User: The target is a putative DNA-binding transcriptional regulator, paired with a 65-residue minibinder.

Target sequence: MVSKKLIANAEAAASFLTLMGNEKRLLIMIYLADGEMSVGAIAEKVLLSQSALSQHLAKLRALDLVETRRDRQMIYYSCKSDAVRELLSTLDGILGEGELSQMAYRPRRSGT

Starting binder: SPPLSADEMALAKGRLHDIIFNGGPDEEFARLVREYRASMSEADFQELKRHFKDVYDLDLDEYLQ

Where do they meet?

Advisor: The target's site combines helix residues, including V39, A43, Q50, L53, S54 and R61, with strand residues such as T68, R70, I75 and Y77. The binder approaches mainly through helices 1 and 3, the loop after helix 3, and helix 4. Every structure and binding outcome here is predicted, and none is measured.

User: With the starting binder as the incumbent, or best so far, what does the mutation D57E do?

Advisor: The modelled interface deteriorates. D57, in the binder's loop, forms a salt bridge with target R61. Glutamate keeps the charge but reaches farther, so length may matter, though this design cannot be placed reliably on the target.

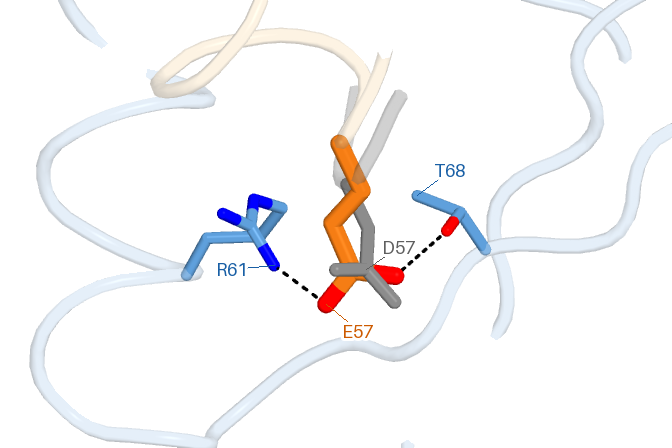
D57E beside target R61 and T68, with the old side chain gray, the new one orange and target residues blue. In every panel, a dashed line is a polar contact in that particular model; the description keeps to bonds found in a majority of the models.

User: What about F21Y with D57N?

Advisor: This pair makes the modelled interface deteriorate. F21, on binder helix 1, rests against target V39, A43, Q50 and L53. Tyrosine adds a hydroxyl there, while asparagine removes the charge facing target R61. The resulting pose is uncertain, and neither mutation can be singled out.

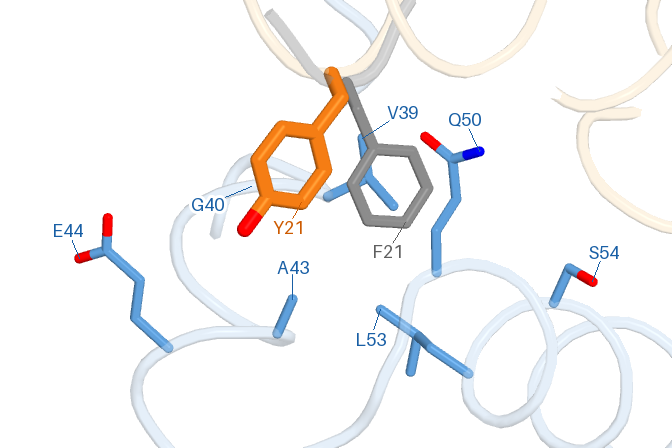
F21Y among target V39, A43, Q50, L53 and S54.

User: And G14T, H17K, D18Q and D54N?

Advisor: The modelled interface deteriorates, leaving no dependable pose. Binder G14, H17 and D18 line helix 1 near target Q50, while D54 on helix 3 has a backbone hydrogen bond with target R61. The added net positive charge may suit this arginine-bearing site poorly.

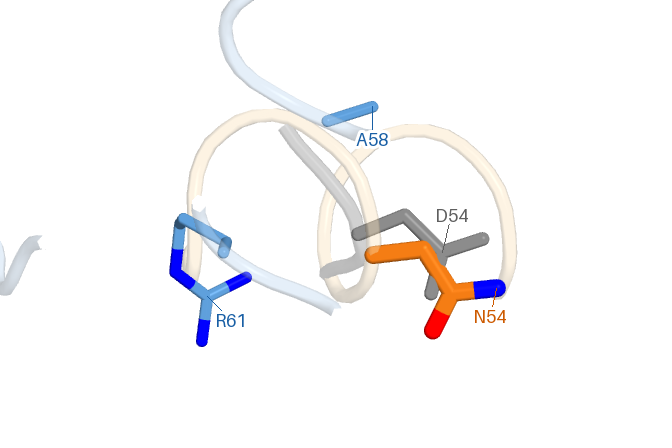
D54N overlaid on the incumbent's pose, near target A58 and R61.

User: How does Y56D fare?

Advisor: With aspartate there, the modelled interface deteriorates. Y56, on binder helix 3, lies against target V39, I75 and Y77. The new contacts are unresolved, but a short, charged group probably cannot cover that hydrophobic patch.

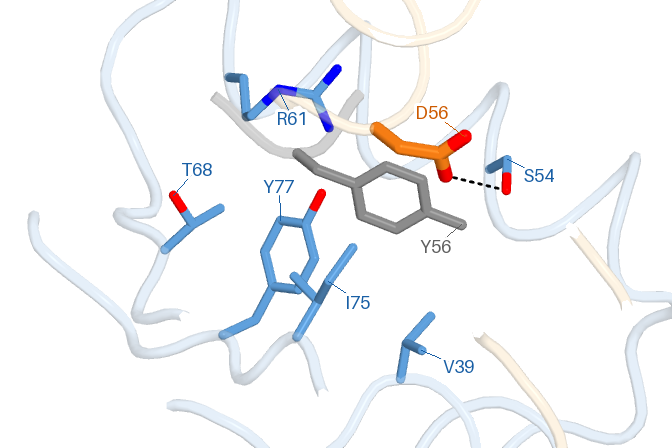
Y56D with target V39, T68, I75 and Y77.

User: What about its neighbor, V55H?

Advisor: The modelled interface deteriorates. Binder V55 touches target S54 and makes a backbone hydrogen bond with Y77. Histidine may be too bulky or polar, though no trustworthy pose shows how it sits.

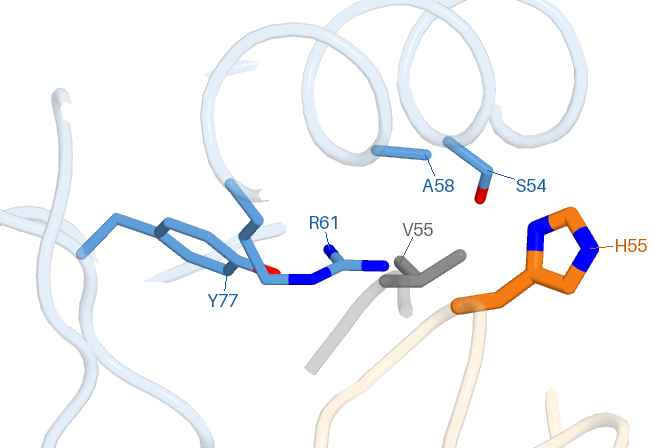
V55H near target S54, A58, R61 and Y77.

User: Suppose F21Y comes with K53E?

Advisor: Again the modelled interface deteriorates, and placement is uncertain. Binder K53, on helix 3, has a backbone hydrogen bond with target R61, which glutamate could in principle keep, and position 21 stays aromatic. The contacts offer no clear explanation.

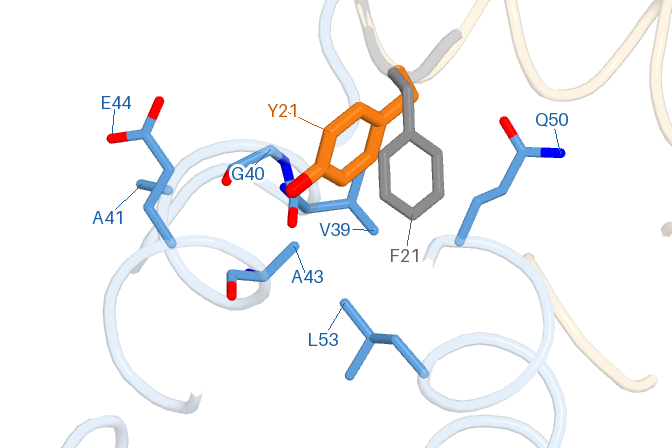
F21Y superimposed on the incumbent's pose, with target V39, A43, Q50 and L53.

User: What follows from F21N, G23S, G24Y and D54E?

Advisor: The design's modelled interface deteriorates, with no convincing pose. It loses the ring at 21, replaces flexible loop glycines near target Q73, and lengthens an acid by target R61. Lost hydrophobic packing is one plausible cause among several.

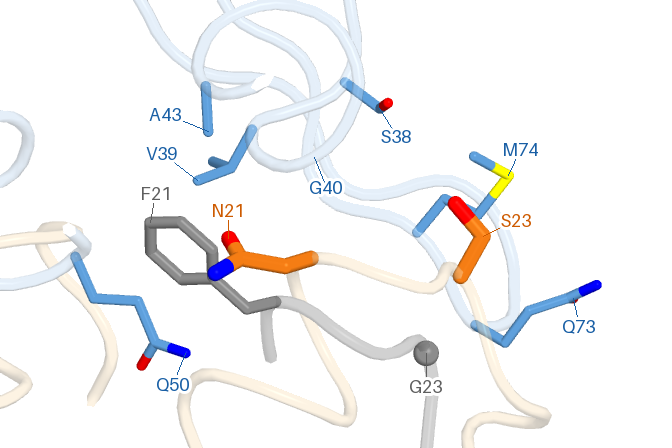
F21N and G23S with target V39, Q50, Q73 and M74.

User: And D18Y with D57E?

Advisor: Here too the modelled interface deteriorates. Binder D18 has a backbone hydrogen bond with target Q50, and D57 pairs with target R61. Neither replacement can be located confidently. D57E is already unfavorable alone, so this says little about D18Y.

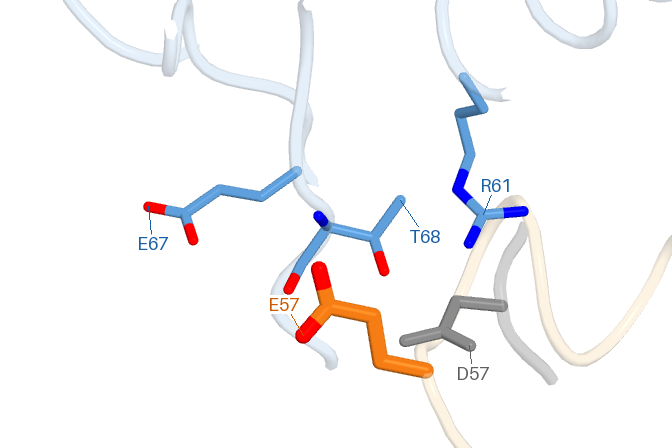
D57E mapped onto the incumbent's pose, beside target R61, E67 and T68.

User: What about F21Y, E35K, Y56F and D57N?

Advisor: The modelled interface improves, making this design the incumbent. Binder Y21 keeps the old ring's packing and adds hydrogen bonds to target S54 and the backbone of Q50 and S54. Binder F56 still covers target V39, I75 and Y77 but loses the backbone bond with T68. Binder N57 trades the salt bridge for a hydrogen bond to target R61 and also touches T68. Binder H17 gains a hydrogen bond to target S54, while position 35, on helix 2, makes no lasting contact.

Since F21Y with D57N is unfavorable by itself, E35K, Y56F or both evidently change how that pair is accommodated.

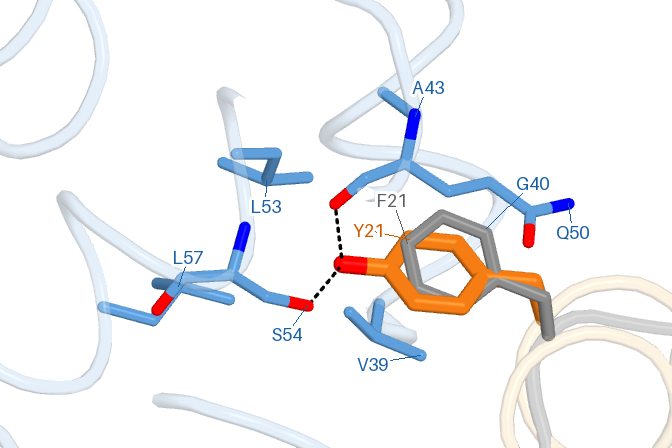
F21Y with target V39, A43, Q50, L53, S54 and L57.

User: From there, what do A10F, I20Y, Y21F and P25A do?

Advisor: The modelled interface deteriorates sharply, and the pose becomes unreliable. Y21F removes the hydrogen-bonding hydroxyl, and I20Y enlarges a side chain resting on target I75. Either could contribute, as could changing binder A10, away from the interface, or loop residue P25, near target Q73.

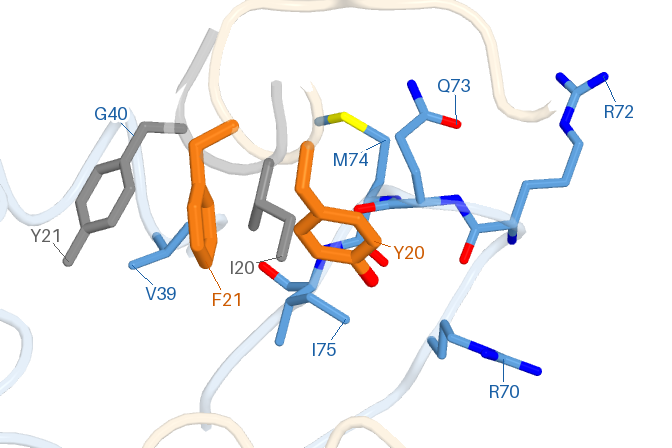
Y21F and I20Y overlaid on the incumbent's pose, near target V39, Q73 and I75.

User: How about H17M alone?

Advisor: It improves the modelled interface and is carried forward. Binder H17 gives up its hydrogen bond to target S54, and methionine only brushes Q50 and S54. The contacts do not explain the gain, though methionine's preference for helices might.

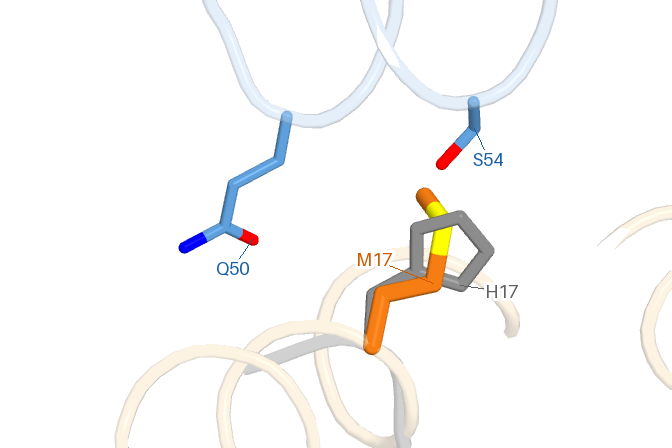
H17M beside target Q50 and S54.

User: And Y21L?

Advisor: The modelled interface deteriorates greatly. Leucine still meets target V39 and Q50 but loses A43, L53 and the tyrosine's hydrogen bonds. Binder N57 also loses its bond to target R61. New packing, of binder M17 against target Q50 and binder V55 against target L57, apparently cannot compensate.

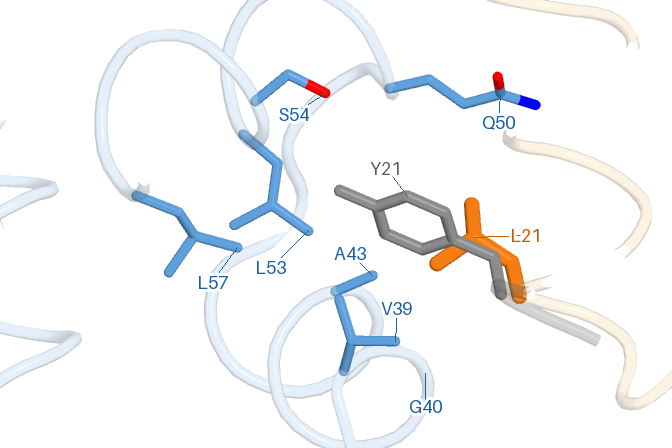
Y21L among target V39, A43, Q50, L53 and S54.

User: What happens with I20N, Y21S, F56M and E62D?

Advisor: A large deterioration of the modelled interface follows, with no credible placement. The binder loses both rings that meet target V39, turns polar opposite target I75, and shortens the helix 4 acid paired with target R70. Stripping so much hydrophobic surface is a likely cause.

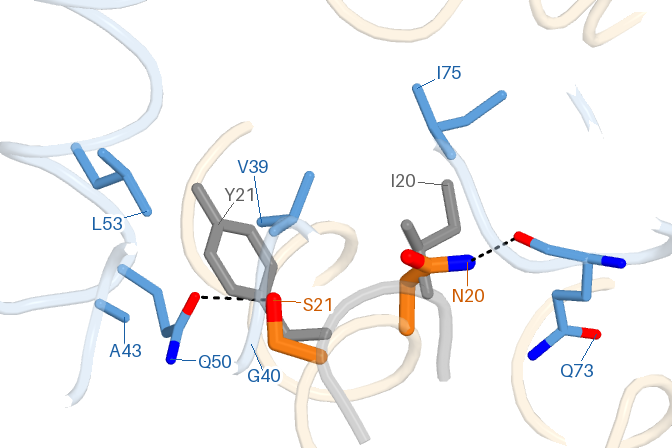
Y21S and I20N with target V39, Q50, L53 and I75.

User: And with N22G, D26I, V55L and F56W?

Advisor: The modelled interface deteriorates markedly. Larger residues at binder 55 and 56 may crowd target S54, V39 and Y77. Glycine may loosen helix 1, and D26I removes a helix 2 acid touching target Q73. Without a reliable pose, these remain guesses.

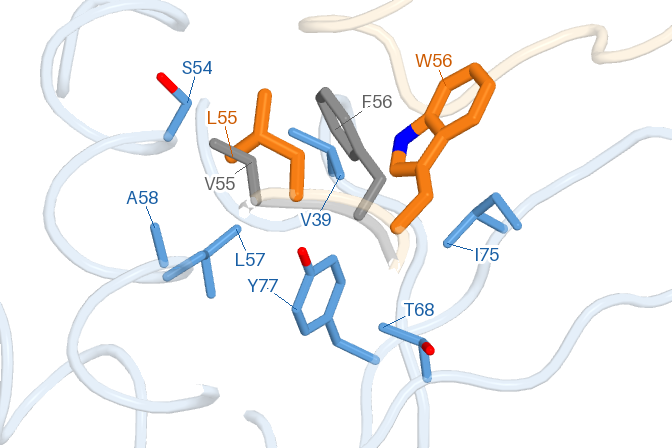
V55L and F56W near target V39, S54, I75 and Y77.

User: What does H51F do?

Advisor: The modelled interface improves, so F51 joins the incumbent. Histidine at this helix 3 position has no persistent target contact, whereas phenylalanine grazes target S54. So light a touch explains little, and better packing within the binder may contribute.

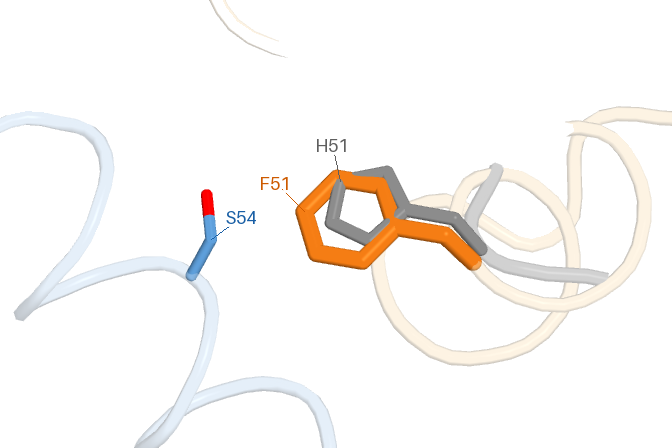
H51F beside target S54.

User: What about A12V with G14A?

Advisor: Together they improve the modelled interface, and both are kept. Binder position 12 stays off the target and 14 still only skims target Q50, but binder F51 now settles against target S54. Replacing glycine may steady helix 1, although neither mutation is tested alone.

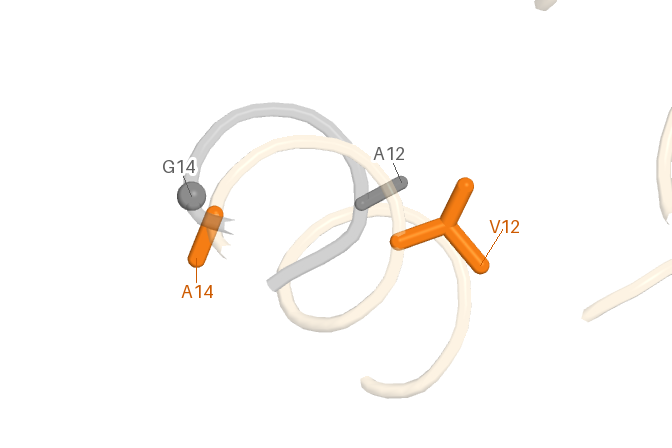
G14A and A12V, with no target residue near enough to draw.

User: How does Y21I compare?

Advisor: The modelled interface deteriorates severely. Like leucine, isoleucine retains only target V39 and Q50. Binder M17 gains packing with target Q50, and binder E62 a salt bridge with target R70, yet these seem a poor exchange for tyrosine's reach and hydrogen bonds.

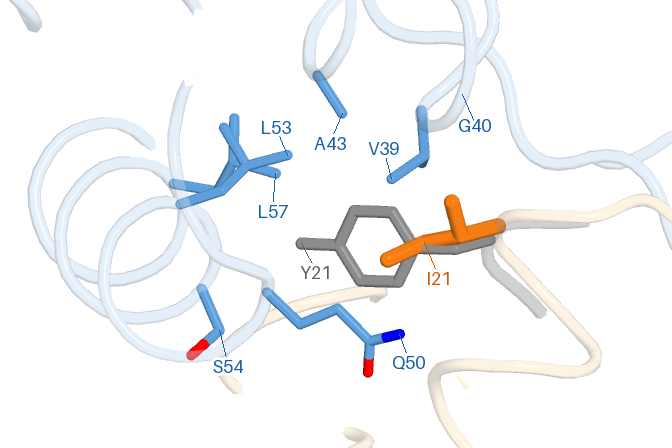
Y21I among target V39, A43, Q50, L53 and S54.

User: And Y63Q?

Advisor: The modelled interface is essentially unchanged, and the incumbent stays. Binder Y63, on helix 4, hydrogen-bonds to target R70, which glutamine scarcely reaches. Binder D26 also loses its salt bridge with that arginine. New contacts, from binder I19 and P25 to target Q73 and binder M17 to target Q50, may offset the losses.

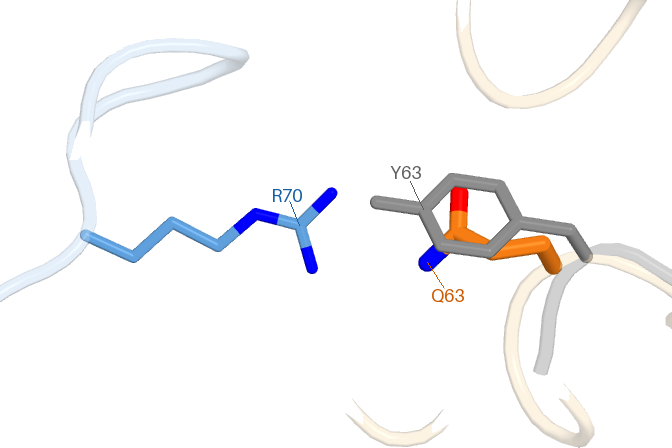
Y63Q beside target R70.

User: What about N22W?

Advisor: Tryptophan makes the modelled interface deteriorate. N22, on binder helix 1, hardly meets target Q50, while W22 lies against target G40 and E44, and contacts form elsewhere with target Q73. However, binder Y21 loses its bond to the target S54 backbone, and binder D26 its salt bridge with target R70. The bulky ring may shift the binder away from more valuable interactions.

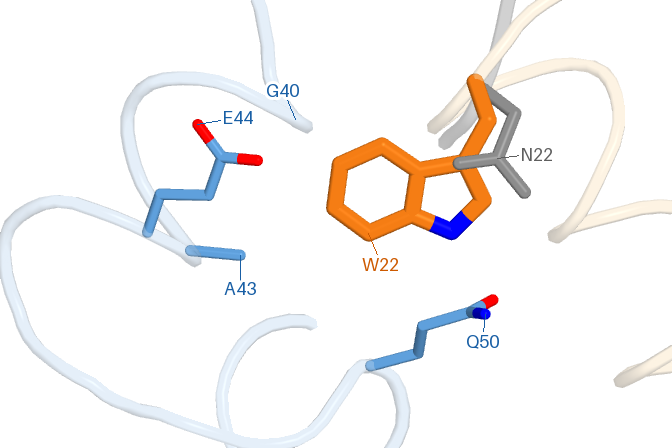
N22W with target G40, A43, E44 and Q50.

User: Which design is best overall?

Advisor: It is the incumbent carrying A12V, G14A, H17M, F21Y, E35K, H51F, Y56F and D57N. Its modelled interface improves greatly on the start and is predicted with confidence.

Final binder: SPPLSADEMALVKARLMDIIYNGGPDEEFARLVRKYRASMSEADFQELKRFFKDVFNLDLDEYLQ

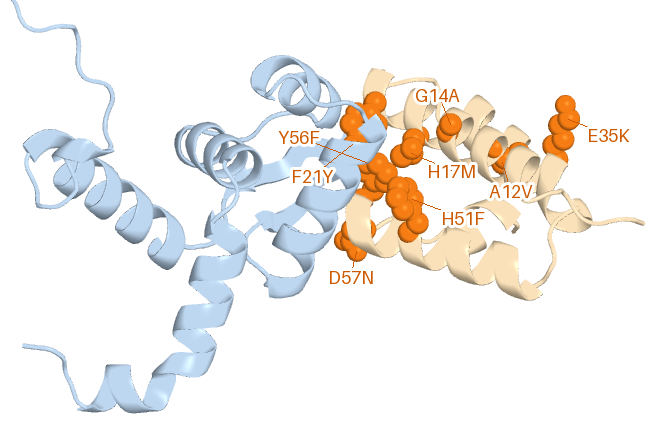
The final complex, with the target pale blue, the binder pale orange and mutated side chains as orange spheres.

User: What does this target want from a binder?

Advisor: The predictions favor tyrosine at binder position 21, filling the space by target V39, A43, Q50 and L53 and hydrogen-bonding to Q50 and S54. That preference depends on context, appearing here alongside binder K35, F56 and N57.

On helix 3, they favor compact V55 and aromatic F51 against target S54, F56 against target V39, and backbone hydrogen bonds linking positions 53 and 54 to target R61. Neutral, polar N57 sits by target R61 and T68. Binder D18 hydrogen-bonds to target Q50, while binder D26, L58 and Y63 surround target R70, though glutamine is tolerated at 63. Helix 1 does better with M17 and with V12 and A14 together, despite little direct contact.

The predictions argue against leucine or isoleucine at 21 and tryptophan at 22, and, in the starting background, against histidine at 55, aspartate at 56 and glutamate at 57.